Minibinder variants against protein N-terminal glutamine amidohydrolase

The target is protein N-terminal glutamine amidohydrolase from Agaricomycetidae.

Target sequence: MMLPPSCPISTYTSCYCEENIYLLAQQFSGDPKIVEAWDIFVVFISNNTKTVALWNQKLAHEPSRPVVWDYHVLLVLRPHSFAIQAHPAPINIITSSKAPSYGQNTTWAYDFDTQLDLPCTLEEYLNKTFMDVDPRFQSLFRVIPGNVFLDNFASDRSHMLLAFDNSIGGPLQYSSPPPLYAPICGAVAAKRGITHNLMSSFVSMDQNEESYGIVLDRQALYWWIDDGSTGKV

Starting binder: MSKFRYVANGVRFSAEISDEDPDEFFLTAPNEGSYESKEEANEFVAKFLDKNGIDYETNDDGNLVFSITGEQIVDLRESLRARL

In silico complex, binder last:
Amino acid sequence: MMLPPSCPISTYTSCYCEENIYLLAQQFSGDPKIVEAWDIFVVFISNNTKTVALWNQKLAHEPSRPVVWDYHVLLVLRPHSFAIQAHPAPINIITSSKAPSYGQNTTWAYDFDTQLDLPCTLEEYLNKTFMDVDPRFQSLFRVIPGNVFLDNFASDRSHMLLAFDNSIGGPLQYSSPPPLYAPICGAVAAKRGITHNLMSSFVSMDQNEESYGIVLDRQALYWWIDDGSTGKV
Amino acid sequence: MSKFRYVANGVRFSAEISDEDPDEFFLTAPNEGSYESKEEANEFVAKFLDKNGIDYETNDDGNLVFSITGEQIVDLRESLRARL
């Protein structure tokens, strides 16, 4: 059975989930052993009212209550169909007519803010994090290939500024302290002169020419797990 | 009181659904004890709501109230209560 990598020691900055996941995606993309075995995805969770309800979150008032986010971000590792083919089924296995499965079809989720295991299977994550609620609080999922996220994401952190403090001419104040490292700007975003596309291109669940990846509801995300396991080469 | 954590733009509000009007809820300023008055804490919440384009009113108790549509508020309250 192919196990996912442990979550590495990395800089964690509370309330900057997109940046925490950017760093994780960067670390995983730089590891040839991971890239050989896994497809890396980044998943933005949001909705049109920016009121997504997630269970088993560390910030909850009580363990049984959800946290309502404007958006949230996690990383997903899905097994390569190539990695499945590199470990062919033993000749004596009696299987159905579909491709063999050796437990290397498990997709894993990395959410730094979950009370579940880090990582846990994406199926367990979905089952325990999202409940049937009114559509206004239901989640949509933007699923983005890791390399596309790393190349195209940019944030100048302006969404975190408290504009009312600028009237006195003092230092900019953030609603939560930003990371000490420089604002993130992916290589393609930099070439295009983009400094902030977090809300328009990633958090928004609208599909347009400025957005990346695909937008799925929860049922479609369950099917997306299975699509990866069918080995579409 | 039907309280929940609402996290938006990195601010960790306590949110409450109004007992008097299920279509309304209000945000409590983070670290409310760090403000010299309720009026100062409400100014912080009001500026946050203004920045995000959220309309609000002040009720008779001096709380800033705003609504998501009543259908959304009722369903969130029921989901929160069902998990207790």
């Amino acid at each position: 059975m192919m196990l996912p990598p442990s979550c590495p020691i990395s800089t964690y900055t509370s309330c900057y989930c997109e940046e925490n996941i950017y760093l994780l995606a960067q670390q995983f993309s730089g590891d040839p052993k991971i890239v050989e075995a896994w497809d890396i995805f980044v998943v933005f969770i949001s909705n049109n009212t920016k009121t997504v309800a997630l269970w088993n979150q560390k910030l909850a008032h009580e363990p049984s209550r959800p946290v309502v986010w404007d958006y949230h971000v996690l990383l997903v590792l899905r097994p390569h169909s190539f990695a499945i083919q590199a470990h062919p089924a033993p000749i004596n296995i009696i299987t159905s007519s579909k491709a063999p499965s050796y437990g290397q079809n498990t997709t894993w989720a990395y959410d730094f803010d979950t009370q579940l295991d880090l990582p846990c299977t994406l199926e367990e994550y979905l089952n325990k994090t999202f409940m049937d609620v009114d559509p206004r609080f239901q989640s949509l999922f933007r699923v983005i290939p890791g390399n596309v996220f790393l190349d195209n994401f940019a944030s100048d952190r302006s969404h975190m500024l408290l504009a009312f403090d600028n009237s006195i001419g003092g230092p900019l104040q953030y609603s939560s302290p930003p990371p000490l490292y420089a604002p993130i700007c992916g290589a393609v975003a930099a070439k295009r002169g983009i400094t902030h596309n977090l809300m328009s291109s990633f958090v928004s669940m609208d599909q347009n020419e400025e957005s990346y990846g695909i937008v799925l509801d929860r049922q479609a995300l369950y099917w997306w797990i299975d699509d990866g396991s069918t080995g579409k080469v | 009181m039907s309280k929940f954590r609402y996290v938006a733009n990195g601010v960790r509000f306590s949110a409450e659904i109004s007992d008097e009007d299920p279509d309304e809820f209000f945000l409590t300023a983070p670290n409310e004890g760090s403000y010299e008055s309720k009026e100062e804490a409400n100014e912080f919440v009001a500026k946050f709501l203004d920045k995000n384009g959220i309309d609000y009113e002040t009720n008779d108790d001096g709380n800033l109230v705003f609504s998501i549509t009543g259908e959304q508020i009722v369903d969130l309250r029921e989901s929160l209560r069902a998990r207790l």

All structures and outcomes here are computed predictions, not laboratory measurements.

1. In the binder's loops, G10 grazes target C15, M160, S175 and S176, and R83 rests against target W55. Would G10M/R83H hurt binding? Result: Yes, it is predicted to hurt badly, and the start remains the current lead. The variant cannot be placed reliably on the target, so contacts cannot explain the loss.

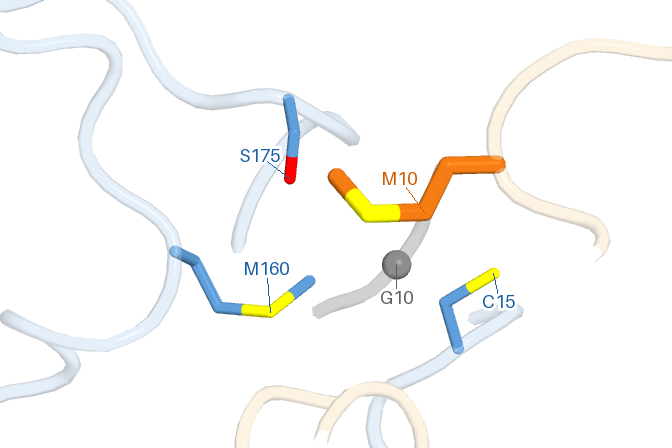
G10M near target C15, M160 and S175, with the variant laid onto the earlier pose (old side chain gray, new orange, target residues blue). Only one of the repeated predictions is pictured each time, with dashes for its possible hydrogen bonds; some don't hold up in repeat predictions, and the text doesn't count them.

2. Binder strand residue S14 brushes target H61, and helix residue F44 lies against target L162. Is binding worse after S14D/F44L? Result: No, it is predicted to be far better, and this becomes the current lead. The pose shifts, D14 hydrogen-bonds to target H61, and L44 contacts target L162 and A163. The acid may suit the histidine and the smaller hydrophobe the loop, but neither mutation is tested alone.

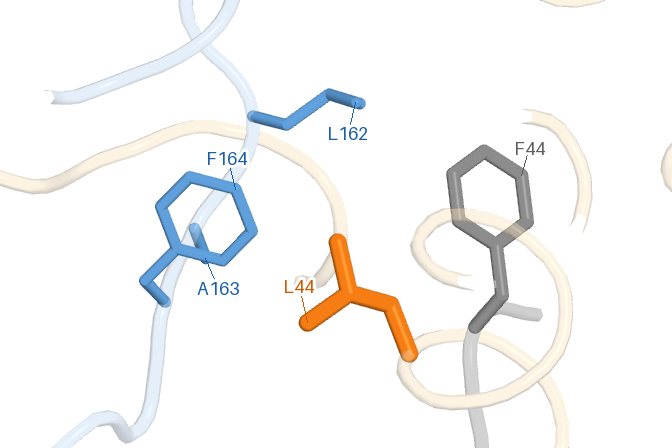
F44L beside target L162, A163 and F164.

3. R5, in the binder's first strand, hydrogen-bonds to target H61 and the L59 backbone. L80, in its second helix, shares a backbone hydrogen bond with target A163. Does binding drop with R5Y/L80Y? Result: Yes, predicted binding drops sharply. Y5 bonds instead to the target E62 backbone, and Y80 to that of M160 through L162. The bulky rings may displace more useful interactions than they create.

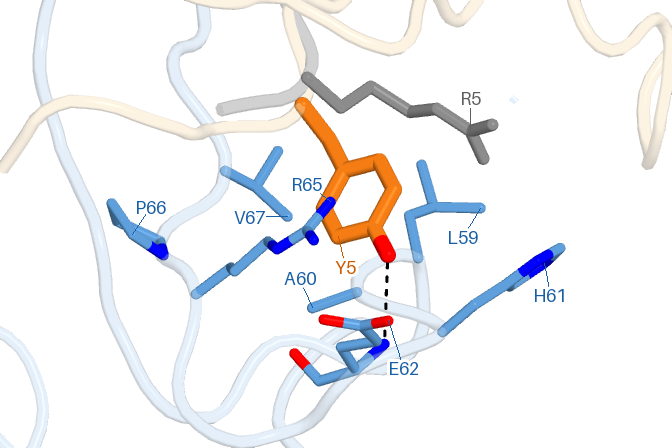
R5Y among target L59, H61, E62 and R65.

4. Binder strand residue Y6 touches target T51 and V68 and hydrogen-bonds to the K50 backbone, while binder L80 pairs with target A163. Is binding increased, decreased or unchanged by Y6L/L80V? Result: Decreased, in the prediction. L6 keeps only target V68, and V80 loses the backbone bond. The missing hydroxyl could matter, as could valine's poor fit in helices.

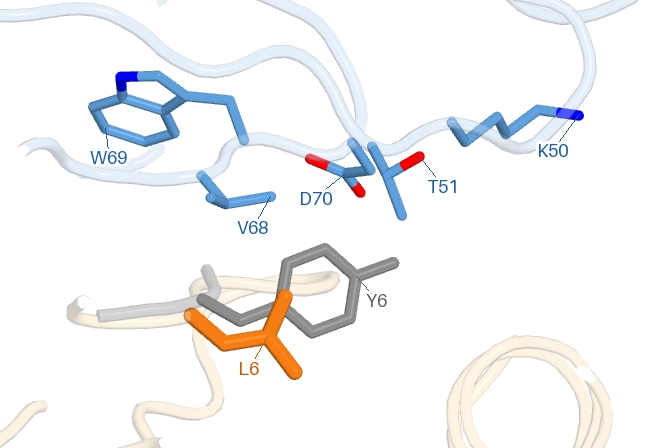
Y6L near target K50, T51 and V68.

5. Binder strand residue A8 meets target D70, and binder L44 meets target L162 and A163. Is A8V/L44Q an upgrade? Result: No, a predicted downgrade. V8 still touches target D70, while Q44 hydrogen-bonds to the target A163 backbone but leaves L162. A polar bond may not repay the lost hydrophobic contact, though V8 could share the blame.

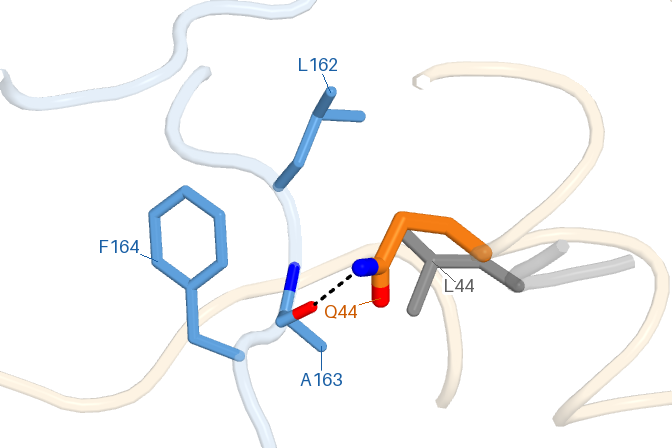
L44Q beside target L162, A163 and F164.

6. Binder G10 skims target C15, M160 and S175, and S79, in the binder's second helix, skims target A163. Would G10M/S79I hurt binding? Result: Yes, it is predicted to hurt greatly. M10 presses against target C15, I79 finds no lasting partner, and binder L44 loses target L162. Both G10M variants fare badly, suggesting that this loop needs glycine's size or flexibility.

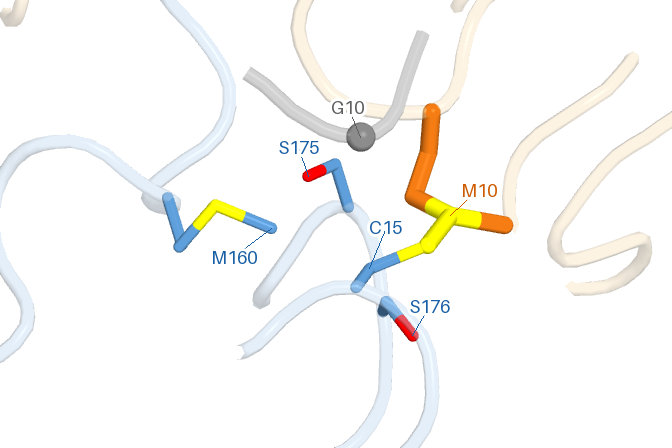
G10M near target C15, M160, S175 and S176.

7. Binder strand residue R12 touches target L59, and loop residue E36 touches target P177. Is R12Y/E36L a worse binder than the current lead? Result: No, it is predicted to bind better and takes the lead. Y12 stays on target L59, L36 reaches target L162, and binder Y35 gains target S176 and P177. Replacing charges near the target's leucines plausibly improves hydrophobic packing.

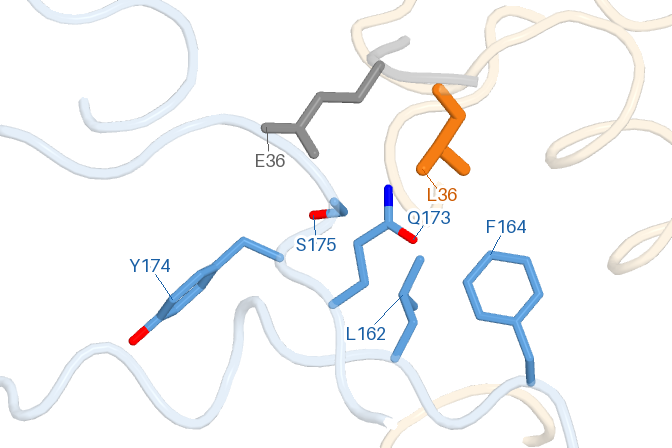
E36L near target L162, F164 and Q173, with the old binder laid onto the new pose.

8. In the binder's loops, Y35 lies along target S175 through P177, and A82 touches target L161 and L162, with a backbone bond to L161. Does binding drop with Y35F/A82D? Result: Yes, modelled binding drops. F35 loses target S175, and D82 has no stable contact. A charge probably sits poorly beside the leucines, although removing the tyrosine hydroxyl may contribute.

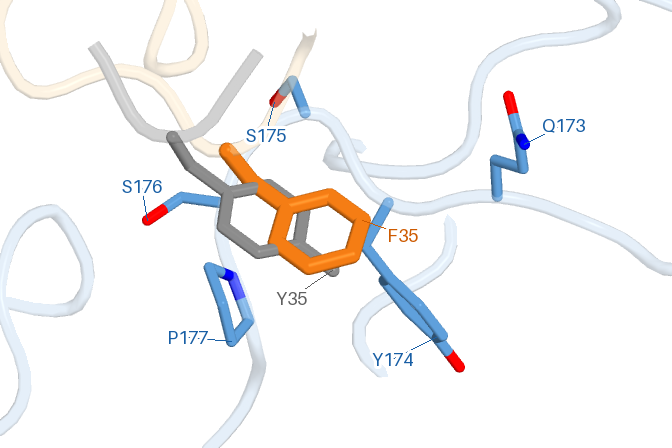
Y35F beside target S175, S176 and P177.

9. Binder strand residue F25 contacts target R136 and F137, and binder L44 now contacts target L162 and F164. Does F25Y/L44I leave binding increased, decreased or unchanged? Result: Predicted binding is decreased. Y25 hydrogen-bonds to target R136 and I44 keeps the same partners, so local contacts explain little. Elsewhere, binder R77 loses its bonds to the target T49 and K50 backbone, which may matter.

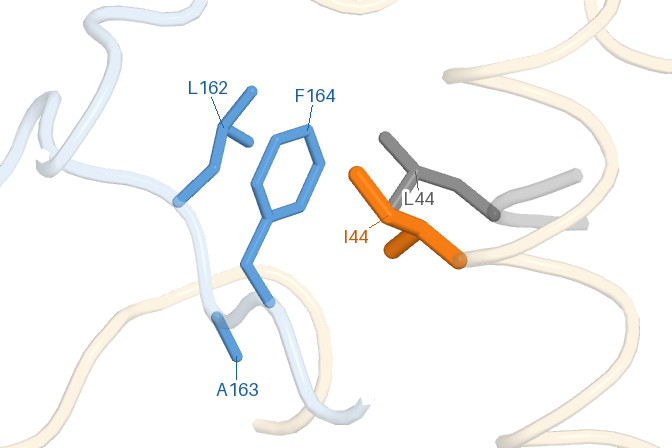
L44I beside target L162, A163 and F164.

10. On the binder's strands, K3 lies against the likewise positive target R65, and D14 now only grazes target H61. Is K3W/D14Y an upgrade? Result: No, a large predicted downgrade. W3 rests on target R65 and Y14 on target H61, but binder R5 loses its backbone bond to target P66. The larger rings may disturb strand pairing, outweighing any relief from repulsion.

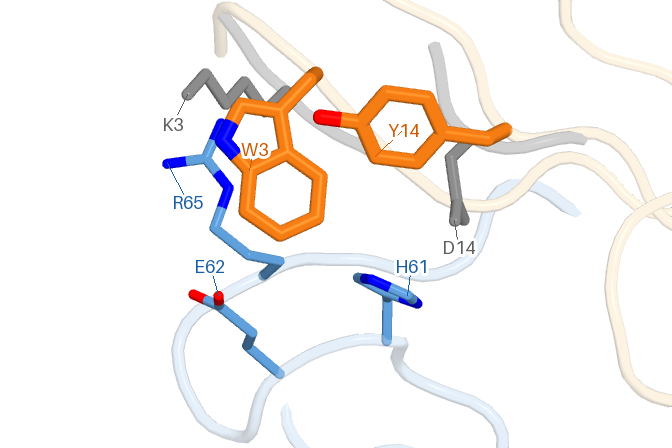
K3W/D14Y near target H61, E62 and R65.

11. Binder loop residue P30 has no regular target partner, and G70, in the second helix, brushes target R136. Would P30D/G70F hurt binding? Result: No, it is expected to help, and this becomes the current lead. F70 contacts target T49, T51, R136 and F137, while D30 makes no lasting contact. The ring filling vacant space is the likelier cause, though it is not tested alone.

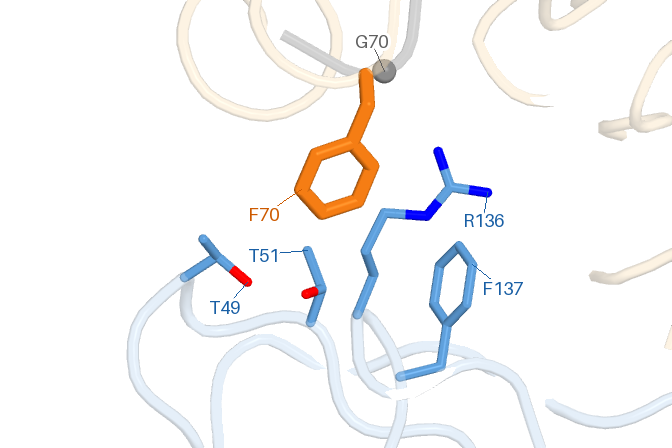
G70F among target T49, T51, R136 and F137.

12. In the binder's tail, A82 touches and backbone-bonds to target L161, and L84 touches target S158 and L161. Is binding worse after A82Y/L84I? Result: No, it is predicted to be about the same, and the lead stands. Y82 keeps the bond and adds target L162 and L172, while I84 only skims target S158. Gain and loss may cancel.

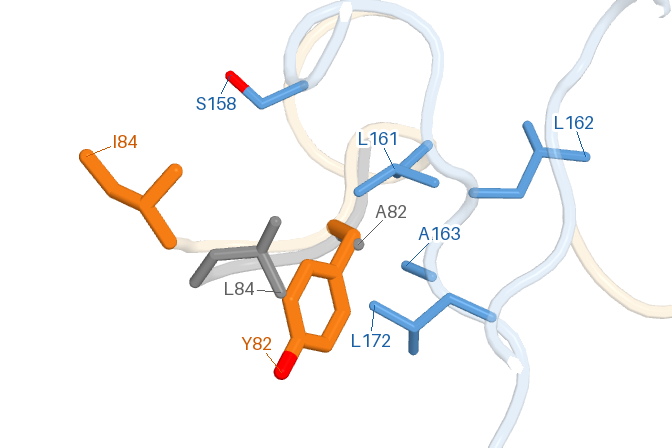
A82Y/L84I near target S158, L161, L162 and L172.

13. Binder strand residue A15 has no consistent target contact, and helix residue E43 leans on target F164. Does binding drop with A15V/E43A? Result: No, computed binding holds steady, and the lead stays. Neither new side chain engages the target, suggesting that the glutamate's contact contributes little.

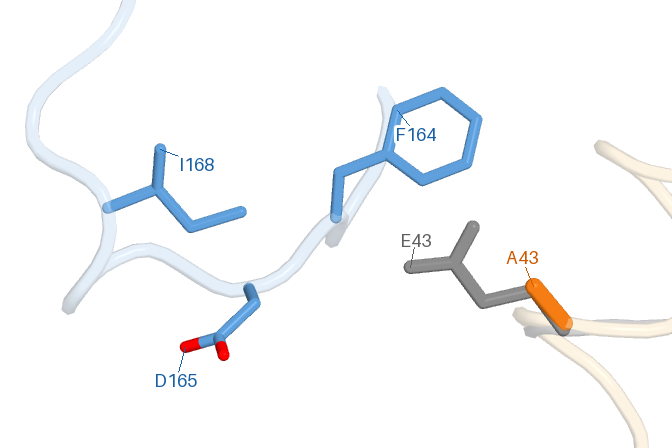
E43A near target F164, D165 and I168.

14. Binder strand residue V7 touches target W69 and pairs with the V68 backbone, while binder L80 pairs with target A163. Is binding increased, decreased or unchanged by V7E/L80M? Result: Essentially unchanged in the prediction, so neither mutation is kept. These contacts all survive, although E7 sits near the negative target D70. Both positions probably contribute largely through their backbones.

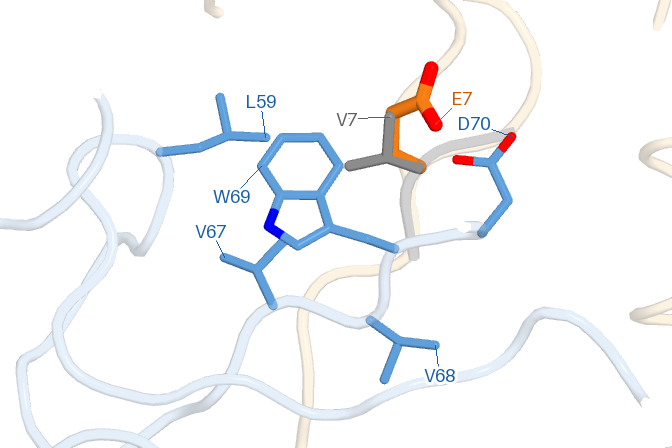
V7E beside target V68, W69 and D70.

15. Binder E43 touches target F164, and binder A82 touches and backbone-bonds to target L161. Is E43R/A82P an upgrade? Result: No, more of a predicted sidegrade, and the lead stands. R43 loses its contact. P82 cannot donate a backbone hydrogen bond but nestles against target L161 and L162, which may compensate.

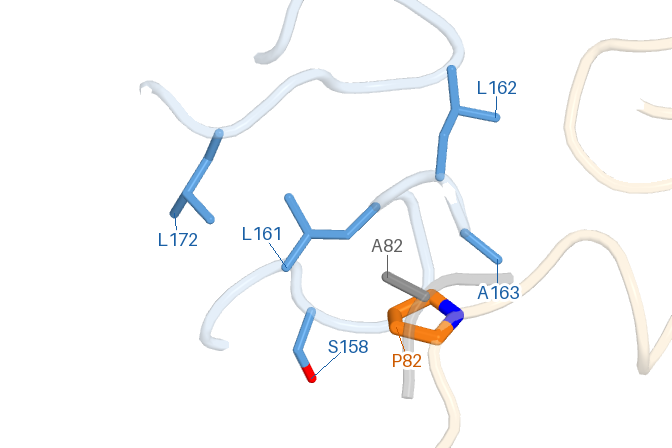
A82P near target L161, L162 and A163.

The best design overall is variant 11, carrying S14D/F44L, R12Y/E36L and P30D/G70F. It ranks far above the start, with a confidently predicted interface.

Final sequence: MSKFRYVANGVYFDAEISDEDPDEFFLTADNEGSYLSKEEANELVAKFLDKNGIDYETNDDGNLVFSITFEQIVDLRESLRARL

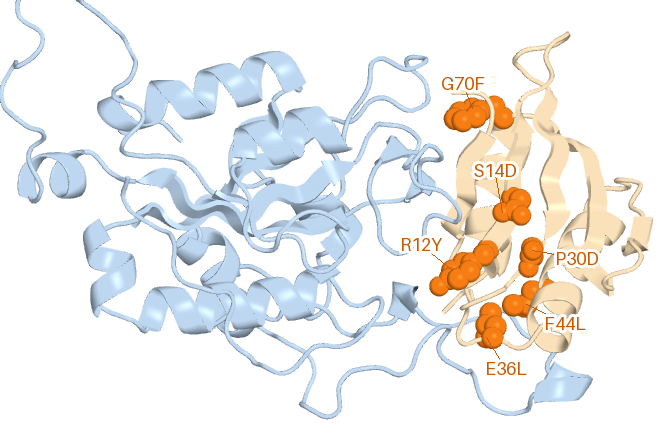
The final complex, with the target pale blue, the binder pale orange and side chains that differ from the start as orange spheres.

The predictions favor a binder whose first strand pairs with target P66 and V68 through positions 5 and 7, and whose position 80 keeps its backbone bond to target A163. Around that frame they favor hydrophobic contacts: leucines at binder 36 and 44 against the target's L162 to F164 loop, phenylalanine at 70 by target T51 and F137, and tyrosine at 12 on target L59. Aspartate at binder 14 appears to suit target H61. Since mutations come in pairs, each preference is an inference.

The predictions also favor keeping binder R5, Y6 and G10, while positions 7, 15 and 43 look tolerant. On the binder, they argue against methionine at 10, aromatic pairs at 3 and 14 or at 5 and 80, glutamine or isoleucine at 44, and aspartate at 82.